# Reshaping a minibinder against a Micrococcus DUF732 protein

The target is a DUF732 domain-containing protein from Micrococcus, possibly just one domain of it. Its binding site combines a short strand, neighbouring loops and several helices. All structures and binding effects here are computed, and none is an experimental result.

Target sequence: MRTGRDTTRTARTTALLLLPLVLVGLTGCADDSDDGYVDFAAYEQEFHDYAERLPLPEGDSYGELRPPEEPTEYGVDAGRVLALSYYTCFWTREYLRAHDDGDVPRRDRAEGRLADGLKDPMIKYSVGNPEREALDEARLGDLTKFRQEVAANCPEGS

Starting binder, 64 residues: MTLDVLLVRELKDGSKLVAYYDDDGELVFARIDKDGKVTKLDNPEEYGVRYPRFEIPYRIKLKN

Here is the predicted structure of the unmutated complex.
Amino acid sequence: MRTGRDTTRTARTTALLLLPLVLVGLTGCADDSDDGYVDFAAYEQEFHDYAERLPLPEGDSYGELRPPEEPTEYGVDAGRVLALSYYTCFWTREYLRAHDDGDVPRRDRAEGRLADGLKDPMIKYSVGNPEREALDEARLGDLTKFRQEVAANCPEGS
Amino acid sequence: MTLDVLLVRELKDGSKLVAYYDDDGELVFARIDKDGKVTKLDNPEEYGVRYPRFEIPYRIKLKN
């Protein structure tokens, strides 16, 4: 079955809500939300607000995002997905540190946090859900995917 | 130039790892630094990447 339409939910209409007086600026910018993109300020707000519900290991932080020099627009939820990806990477790193230290309670806590991440609504954006696959393999003693994640892609915590 | 990309992740140095489809329809992975410079990844497996990690678009205006 084929579907490739993302048309959608467009409300009907109402061109009338355009305020003609400031057509030039507002028409171009004010309706950005209708195409599913937001600016850096909204992206940063999504990130920090969402991060409040995703606790990190002691000593780690989400830090601050830097605006890019090139103009960039972000799909709605991009900041929330980024927060979840930080959460996953930092708890993966904590799992590995606890494993290497032989600290079973710390490792088990990190495992539980990673399992919580698989239930987070933003996981719906994960292609193929490699986070679940990596956790399942770690539970069987194969830490290869965890080590690849931390070595390549964790943001620099502070 | 405007480039529509899928987020893979933000890297340790603050650059972004992204994916997009080229003119031939092939999936390409690239790194975008803070200045907007796009560098294709010849070996994306060095970043542990085989496909886009997240289906969420960014829209980036690049210098020529």
């Amino acid at each position: 079955m084929r579907t490739g339409r993302d048309t959608t939910r467009t409300a009907r209409t109402t061109a009338l809500l355009l305020l003609p007086l400031v057509l030039v600026g507002l028409t171009g910018c004010a309706d950005d939300s209708d195409d599913g993109y937001v600016d850096f300020a909204a992206y940063e707000q999504e990130f920090h607000d969402y991060a409040e519900r995703l606790p990190l290991p002691e000593g780690d932080s989400y830090g601050e995002l830097r605006p890019p020099e090139e103009p960039t627009e972000y799909g709605v939820d991009a900041g929330r997905v980024l927060a979840l990806s930080y959460y996953t990477c930092f708890w993966t790193r904590e799992y590995l540190r606890a494993h290497d230290d032989g600290d079973v309670p710390r490792r088990d806590r990190a495992e539980g946090r990673l399992a919580d991440g698989l239930k987070d609504p933003m996981i719906k954006y994960s292609v193929g859900n490699p986070e679940r696959e990596a956790l399942d393999e770690a539970r069987l003693g194969d830490l290869t995917k965890f080590r690849q994640e931390v070595a390549a892609n964790c943001p620099e915590g502070s | 130039m405007t480039l529509d990309v899928l987020l893979v992740r933000e890297l340790k140095d603050g650059s972004k790892l992204v994916a997009y489809y080229d003119d031939d329809g092939e999936l390409v992975f690239a790194r975008i630094d803070k200045d907007g410079k796009v560098t294709k990844l010849d070996n994306p497996e060095e970043y542990g990447v085989r496909y886009p990690r997240f289906e969420i678009p960014y829209r980036i205006k690049l210098k020529n």

Initially, binder R59 and K61 form backbone hydrogen bonds with target E73 and P71. The binder's preceding loop places F54 and I56 against target V81 and Y125, while its R53 makes salt bridges to target E131 and E149. Each trial modifies the baseline, meaning the best design so far.

## Trial 1: P52F

P52F leaves predicted affinity about level. The loop proline only grazes target V127, whereas phenylalanine reaches target T88, E131 and E149. These polar neighbours may offer an aromatic ring little reward, and the baseline stays.

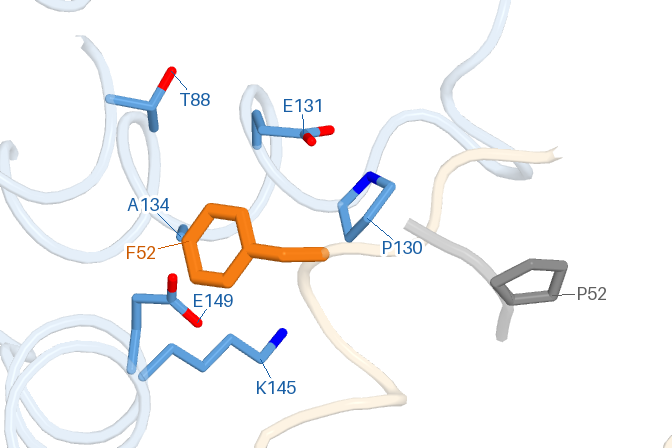
P52F near target T88, E131 and E149, with the old binder overlaid on the new pose (old side chain gray, new orange, target blue). Here and below, any dashes link polar atoms that lie close in one sampled model; the description keeps to bonds found in a majority of the models.

## Trial 2: P57Y

With P57Y, predicted affinity is higher. Both loop residues touch target Y37 and form a backbone hydrogen bond with target G75, so the contacts do not explain the gain. The change is kept.

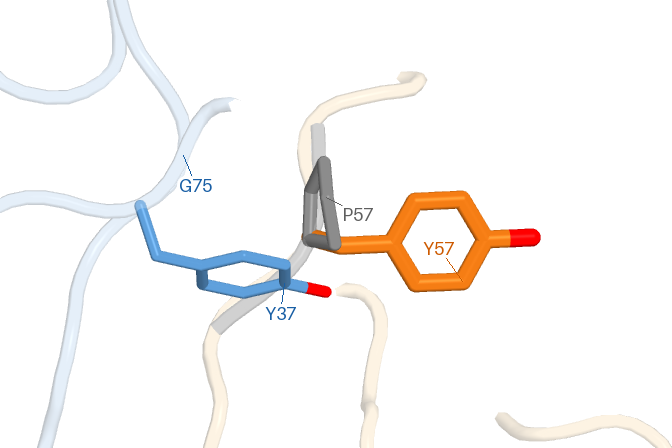
P57Y with target Y37 and G75.

## Trial 3: E10A, F54L, E55V and Y58F

Together, E10A, F54L, E55V and Y58F are expected to hurt. The model cannot place this binder reliably, so its new contacts are unknown. The baseline's F54 lies against target V81, S85, Y125 and S126, and shrinking it could matter, but four simultaneous changes obscure the cause. All are dropped.

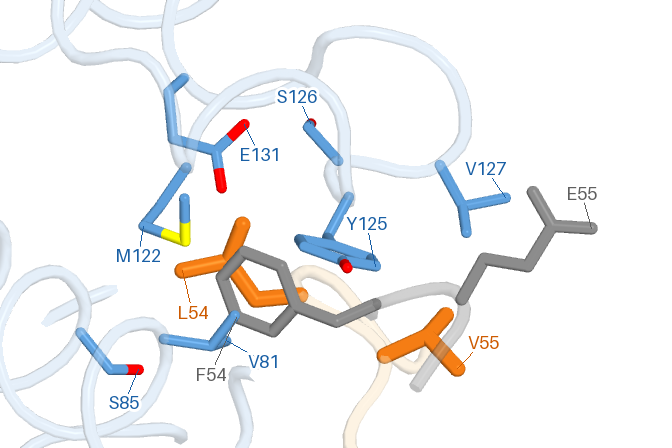
F54L and E55V with target V81, S85, Y125 and V127.

## Trial 4: F54V

F54V scores below the baseline and is discarded. Of the ring's four target partners, valine retains only V81. The binder also moves, and its K16 and I60 lose target E70. A small hydrophobic side chain apparently cannot fill the space this loop position faces.

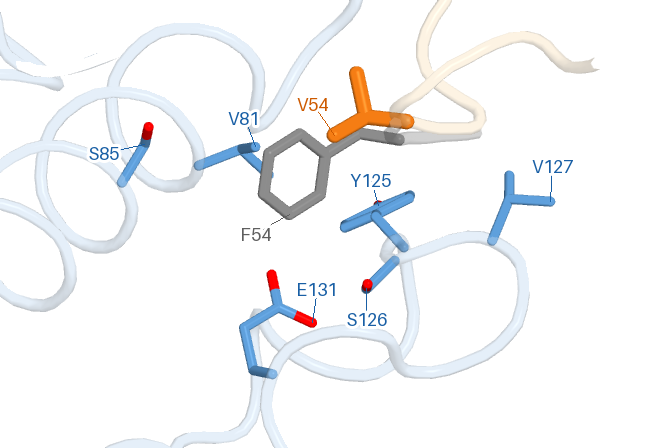
F54V with target V81, S85, Y125 and S126.

## Trial 5: R9K and P52M

R9K with P52M is predicted to bind about as well as the baseline, which stays. On the binder's first strand, arginine contacts target A152 and N153, while lysine merely brushes A152. Methionine, like proline, hardly reaches target V127. Both positions seem peripheral.

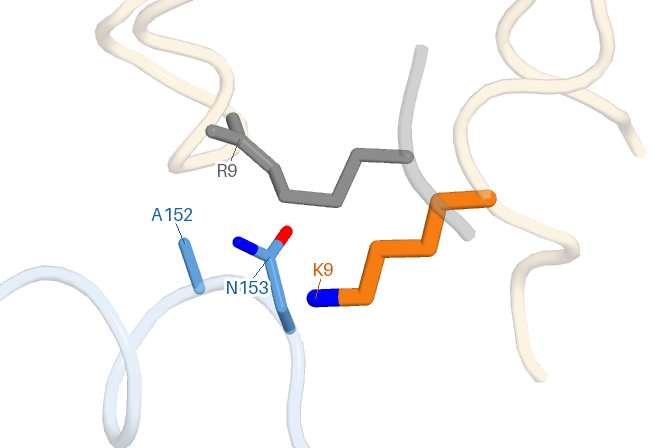
R9K with target A152 and N153.

## Trial 6: E55R

E55R is predicted to bind better and is carried forward. This loop position keeps its backbone hydrogen bond to target Y125, and arginine adds a bond to the backbone of target K124. Unlike glutamate, arginine can donate hydrogen bonds to a backbone carbonyl, which plausibly explains the gain.

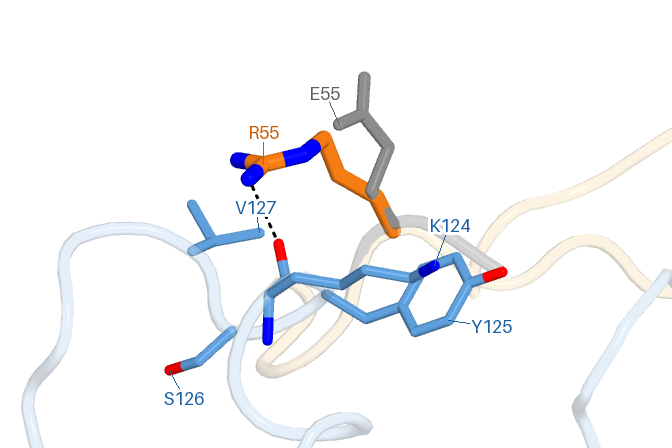
E55R with target K124, Y125 and S126.

## Trial 7: P52A, Y57P, Y58H and K61T

Combining P52A, Y57P, Y58H and K61T gives lower predicted affinity, so none is kept. The binder repositions, with A52 skimming target N153 and H58 still touching target Y74. Binder T61 gains a backbone hydrogen bond to target P71. Undoing trial 2 may contribute to the loss, but that change is not isolated here.

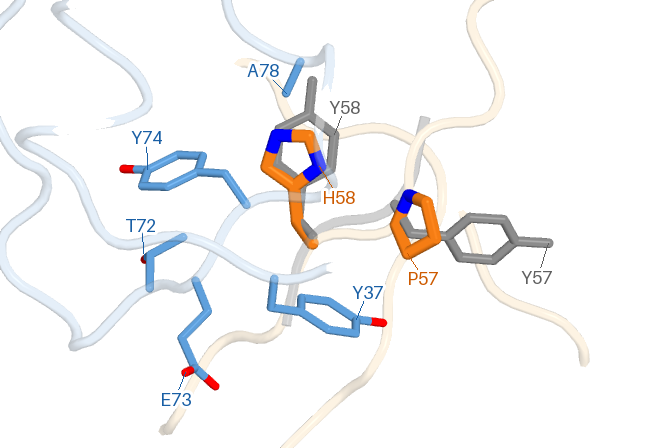
Y58H and Y57P with target Y37, T72 and Y74.

## Trial 8: L7F, R55L, Y58Q and K61T

The set L7F, R55L, Y58Q and K61T is expected to help and becomes the baseline. Leucine gives up the bond to target K124 but touches target V127. On the binder's edge strand, glutamine contacts target T72 as well as Y74, and threonine forms a backbone bond to target P71 where lysine made only glancing contact. Binder position 7 stays off the interface.

As the binder resettles, its F54 also reaches target L84, I123 and E131, although its I56 and Y57 lose some contacts. The credit belongs to the whole set.

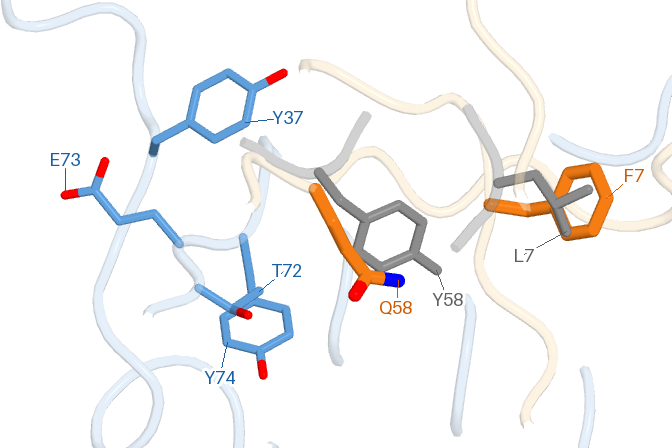
Y58Q and L7F with target T72, E73 and Y74.

## Trial 9: Y51H

Y51H makes the design less likely to bind, by the model. Tyrosine rests against target V127, but the smaller, more polar histidine finds no lasting partner. Binder Y57 also loses target Y125. These lost contacts may explain the drop, and the baseline stays.

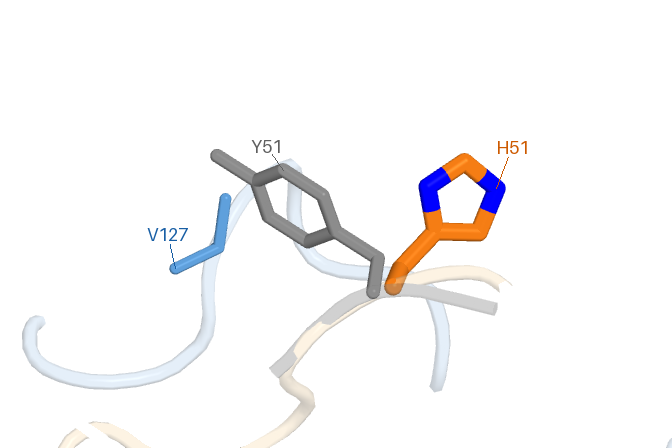
Y51H with target V127.

## Trial 10: L11Q, R50G and Y51P

L11Q, R50G and Y51P together score above the baseline and are kept. Glycine removes a hydrogen bond to target Q148, proline contacts target A15 instead of V127, and binder position 11 remains away from the target. The binding geometry changes, perhaps because glycine and proline reshape the loop. The contacts alone do not account for the gain.

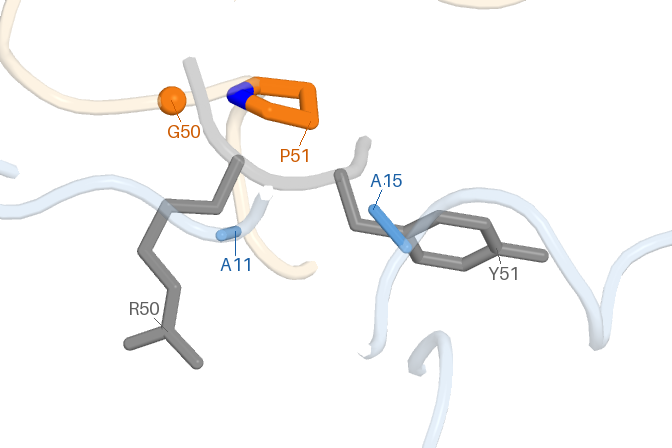
Y51P and R50G near target A11 and A15, with the old binder overlaid on the new pose.

## Trial 11: F54Y and Q58M

F54Y with Q58M is predicted to bind far worse, and the pair is dropped. Tyrosine hydrogen-bonds to target E131 but loses target L84, I123 and Y125 as the binder moves. Methionine keeps glutamine's target partners, T72 and Y74. The added hydroxyl may pull the ring off its hydrophobic seat, though methionine could share the blame.

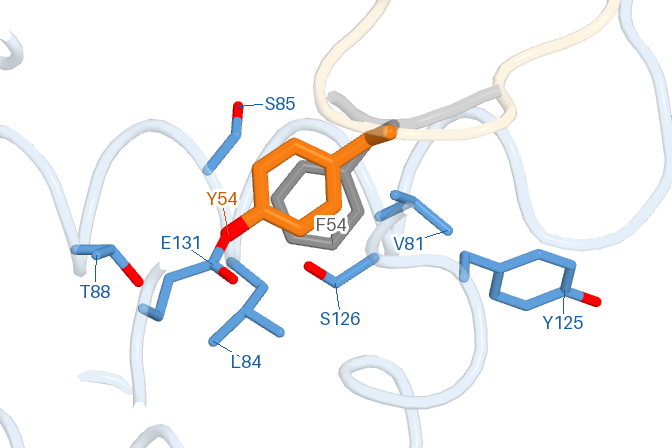
F54Y with target V81, L84, Y125 and E131.

## Trial 12: Y47I and F54Y

Predicted affinity is lower with Y47I and F54Y, so the baseline holds. Binder position 47 has no persistent target contact either way. Y54 bonds to target T88 and E131 but again loses target L84, I123 and Y125. The repeated pattern suggests that new hydrogen bonds here do not repay lost packing.

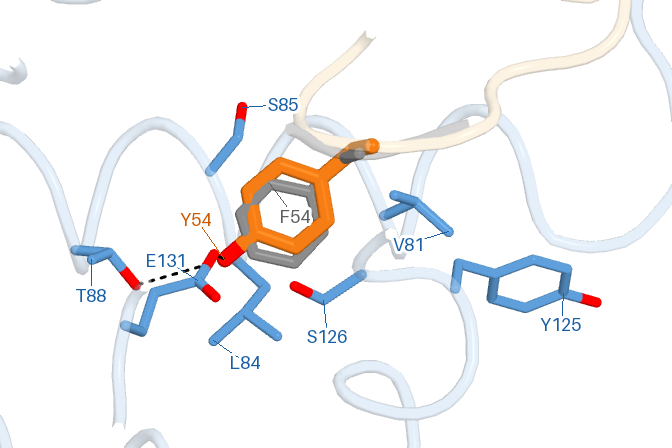
F54Y with target L84, T88, Y125 and E131.

## Trial 13: D42E and Q58R

D42E plus Q58R is expected to hurt and is not kept. Binder position 42 lies off the interface, and arginine touches target T72 and Y74 just as glutamine does. The binder's placement changes, but the contacts give no clear cause.

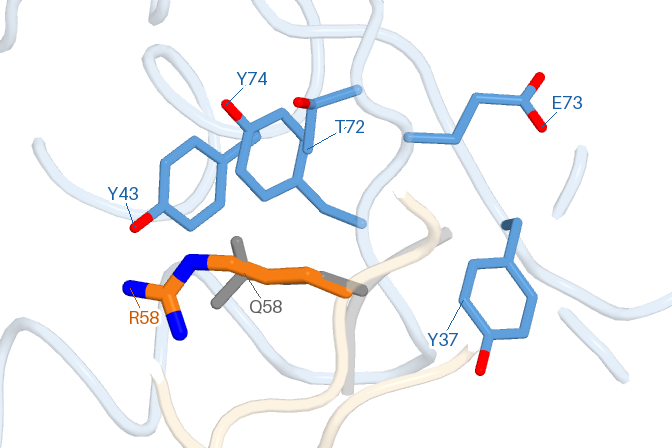
Q58R with target T72, E73 and Y74.

## Trial 14: T2I, L6I and L55R

T2I, L6I and L55R score about level with the baseline, which stays. Neither isoleucine, both on the binder's first strand, engages the target. Arginine trades contacts with target L19 and V127 for hydrogen bonds to the backbone of target K124 and S126, and lies along target Y125. In the altered pose, binder K16 gains target E70 and binder Q58 loses target T72.

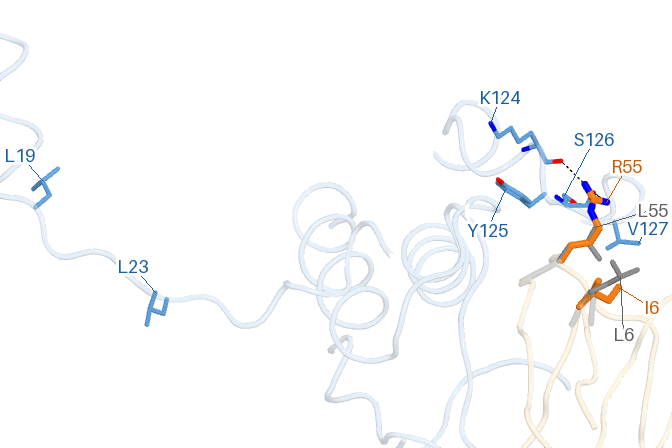
L55R and L6I with target L19, K124, Y125 and S126.

## Trial 15: L6I and L55R

L6I and L55R are predicted to bind better, and both are kept. The contacts change just as in trial 14, with arginine's backbone bonds a plausible benefit. The only sequence difference is that binder T2 is retained, so T2I seems to offset the gain, for reasons the interface does not reveal.

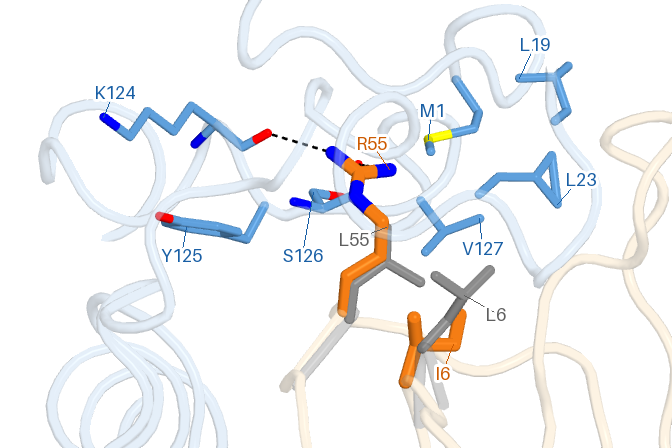
L55R and L6I with target K124, Y125, S126 and V127.

## Trial 16: L17I and T61Y

With L17I and T61Y, the design is more likely to bind, by the model, and both are carried forward. Binder position 17 makes no lasting target contact. Tyrosine preserves threonine's backbone bond and contact with target P71, then extends to touch and hydrogen-bond with target E73. That reach probably helps, although it is not tested alone.

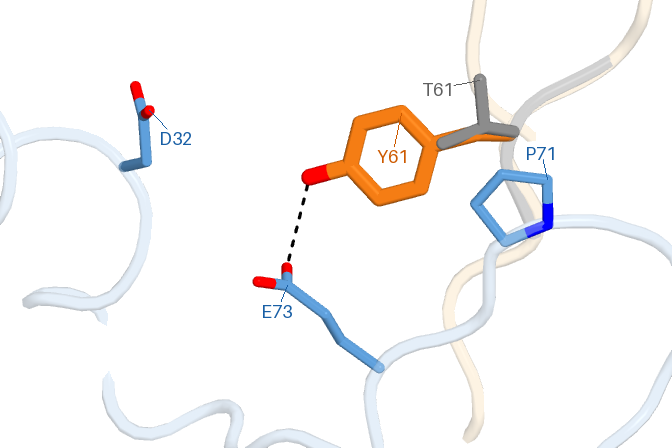
T61Y with target P71 and E73.

## The resulting design

The trial 16 design is the best overall, with predicted affinity far higher than at the start and a confidently modelled interface. It carries L6I, L7F, L11Q, L17I, R50G, Y51P, E55R, P57Y, Y58Q and K61Y.

Final sequence: MTLDVIFVREQKDGSKIVAYYDDDGELVFARIDKDGKVTKLDNPEEYGVGPPRFRIYQRIYLKN

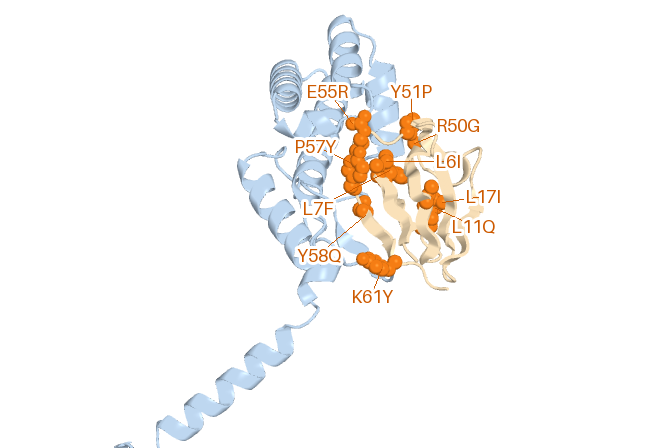
The final complex, with the target pale blue, the binder pale orange and side chains that differ from the start as orange spheres.

## What this target wants from a binder

The predictions favor an interface carried by binder positions 53 to 61, with backbone hydrogen bonds to target V127, Y125, G75, E73 and P71. Binder position 54 suits phenylalanine, a large nonpolar ring against target V81, L84, I123 and Y125. Binder I56 adds hydrophobic contact with target A78, V81 and L82.

Arginine at binder position 55 is favored over glutamate, probably because it bonds to the target backbone, though leucine is tolerated. The best design has tyrosine at 57, glutamine at 58 beside target Y74, and tyrosine at 61 reaching target E73. Binder K16, R53 and R59 supply positive charges for target E70, E149 and D35, although no trial varies them.

The predictions argue against shrinking binder F54, against histidine in place of binder Y51 and, less directly, against a hydroxyl at 54 or methionine or arginine at 58. They also caution against judging a change by added contacts or hydrogen bonds alone.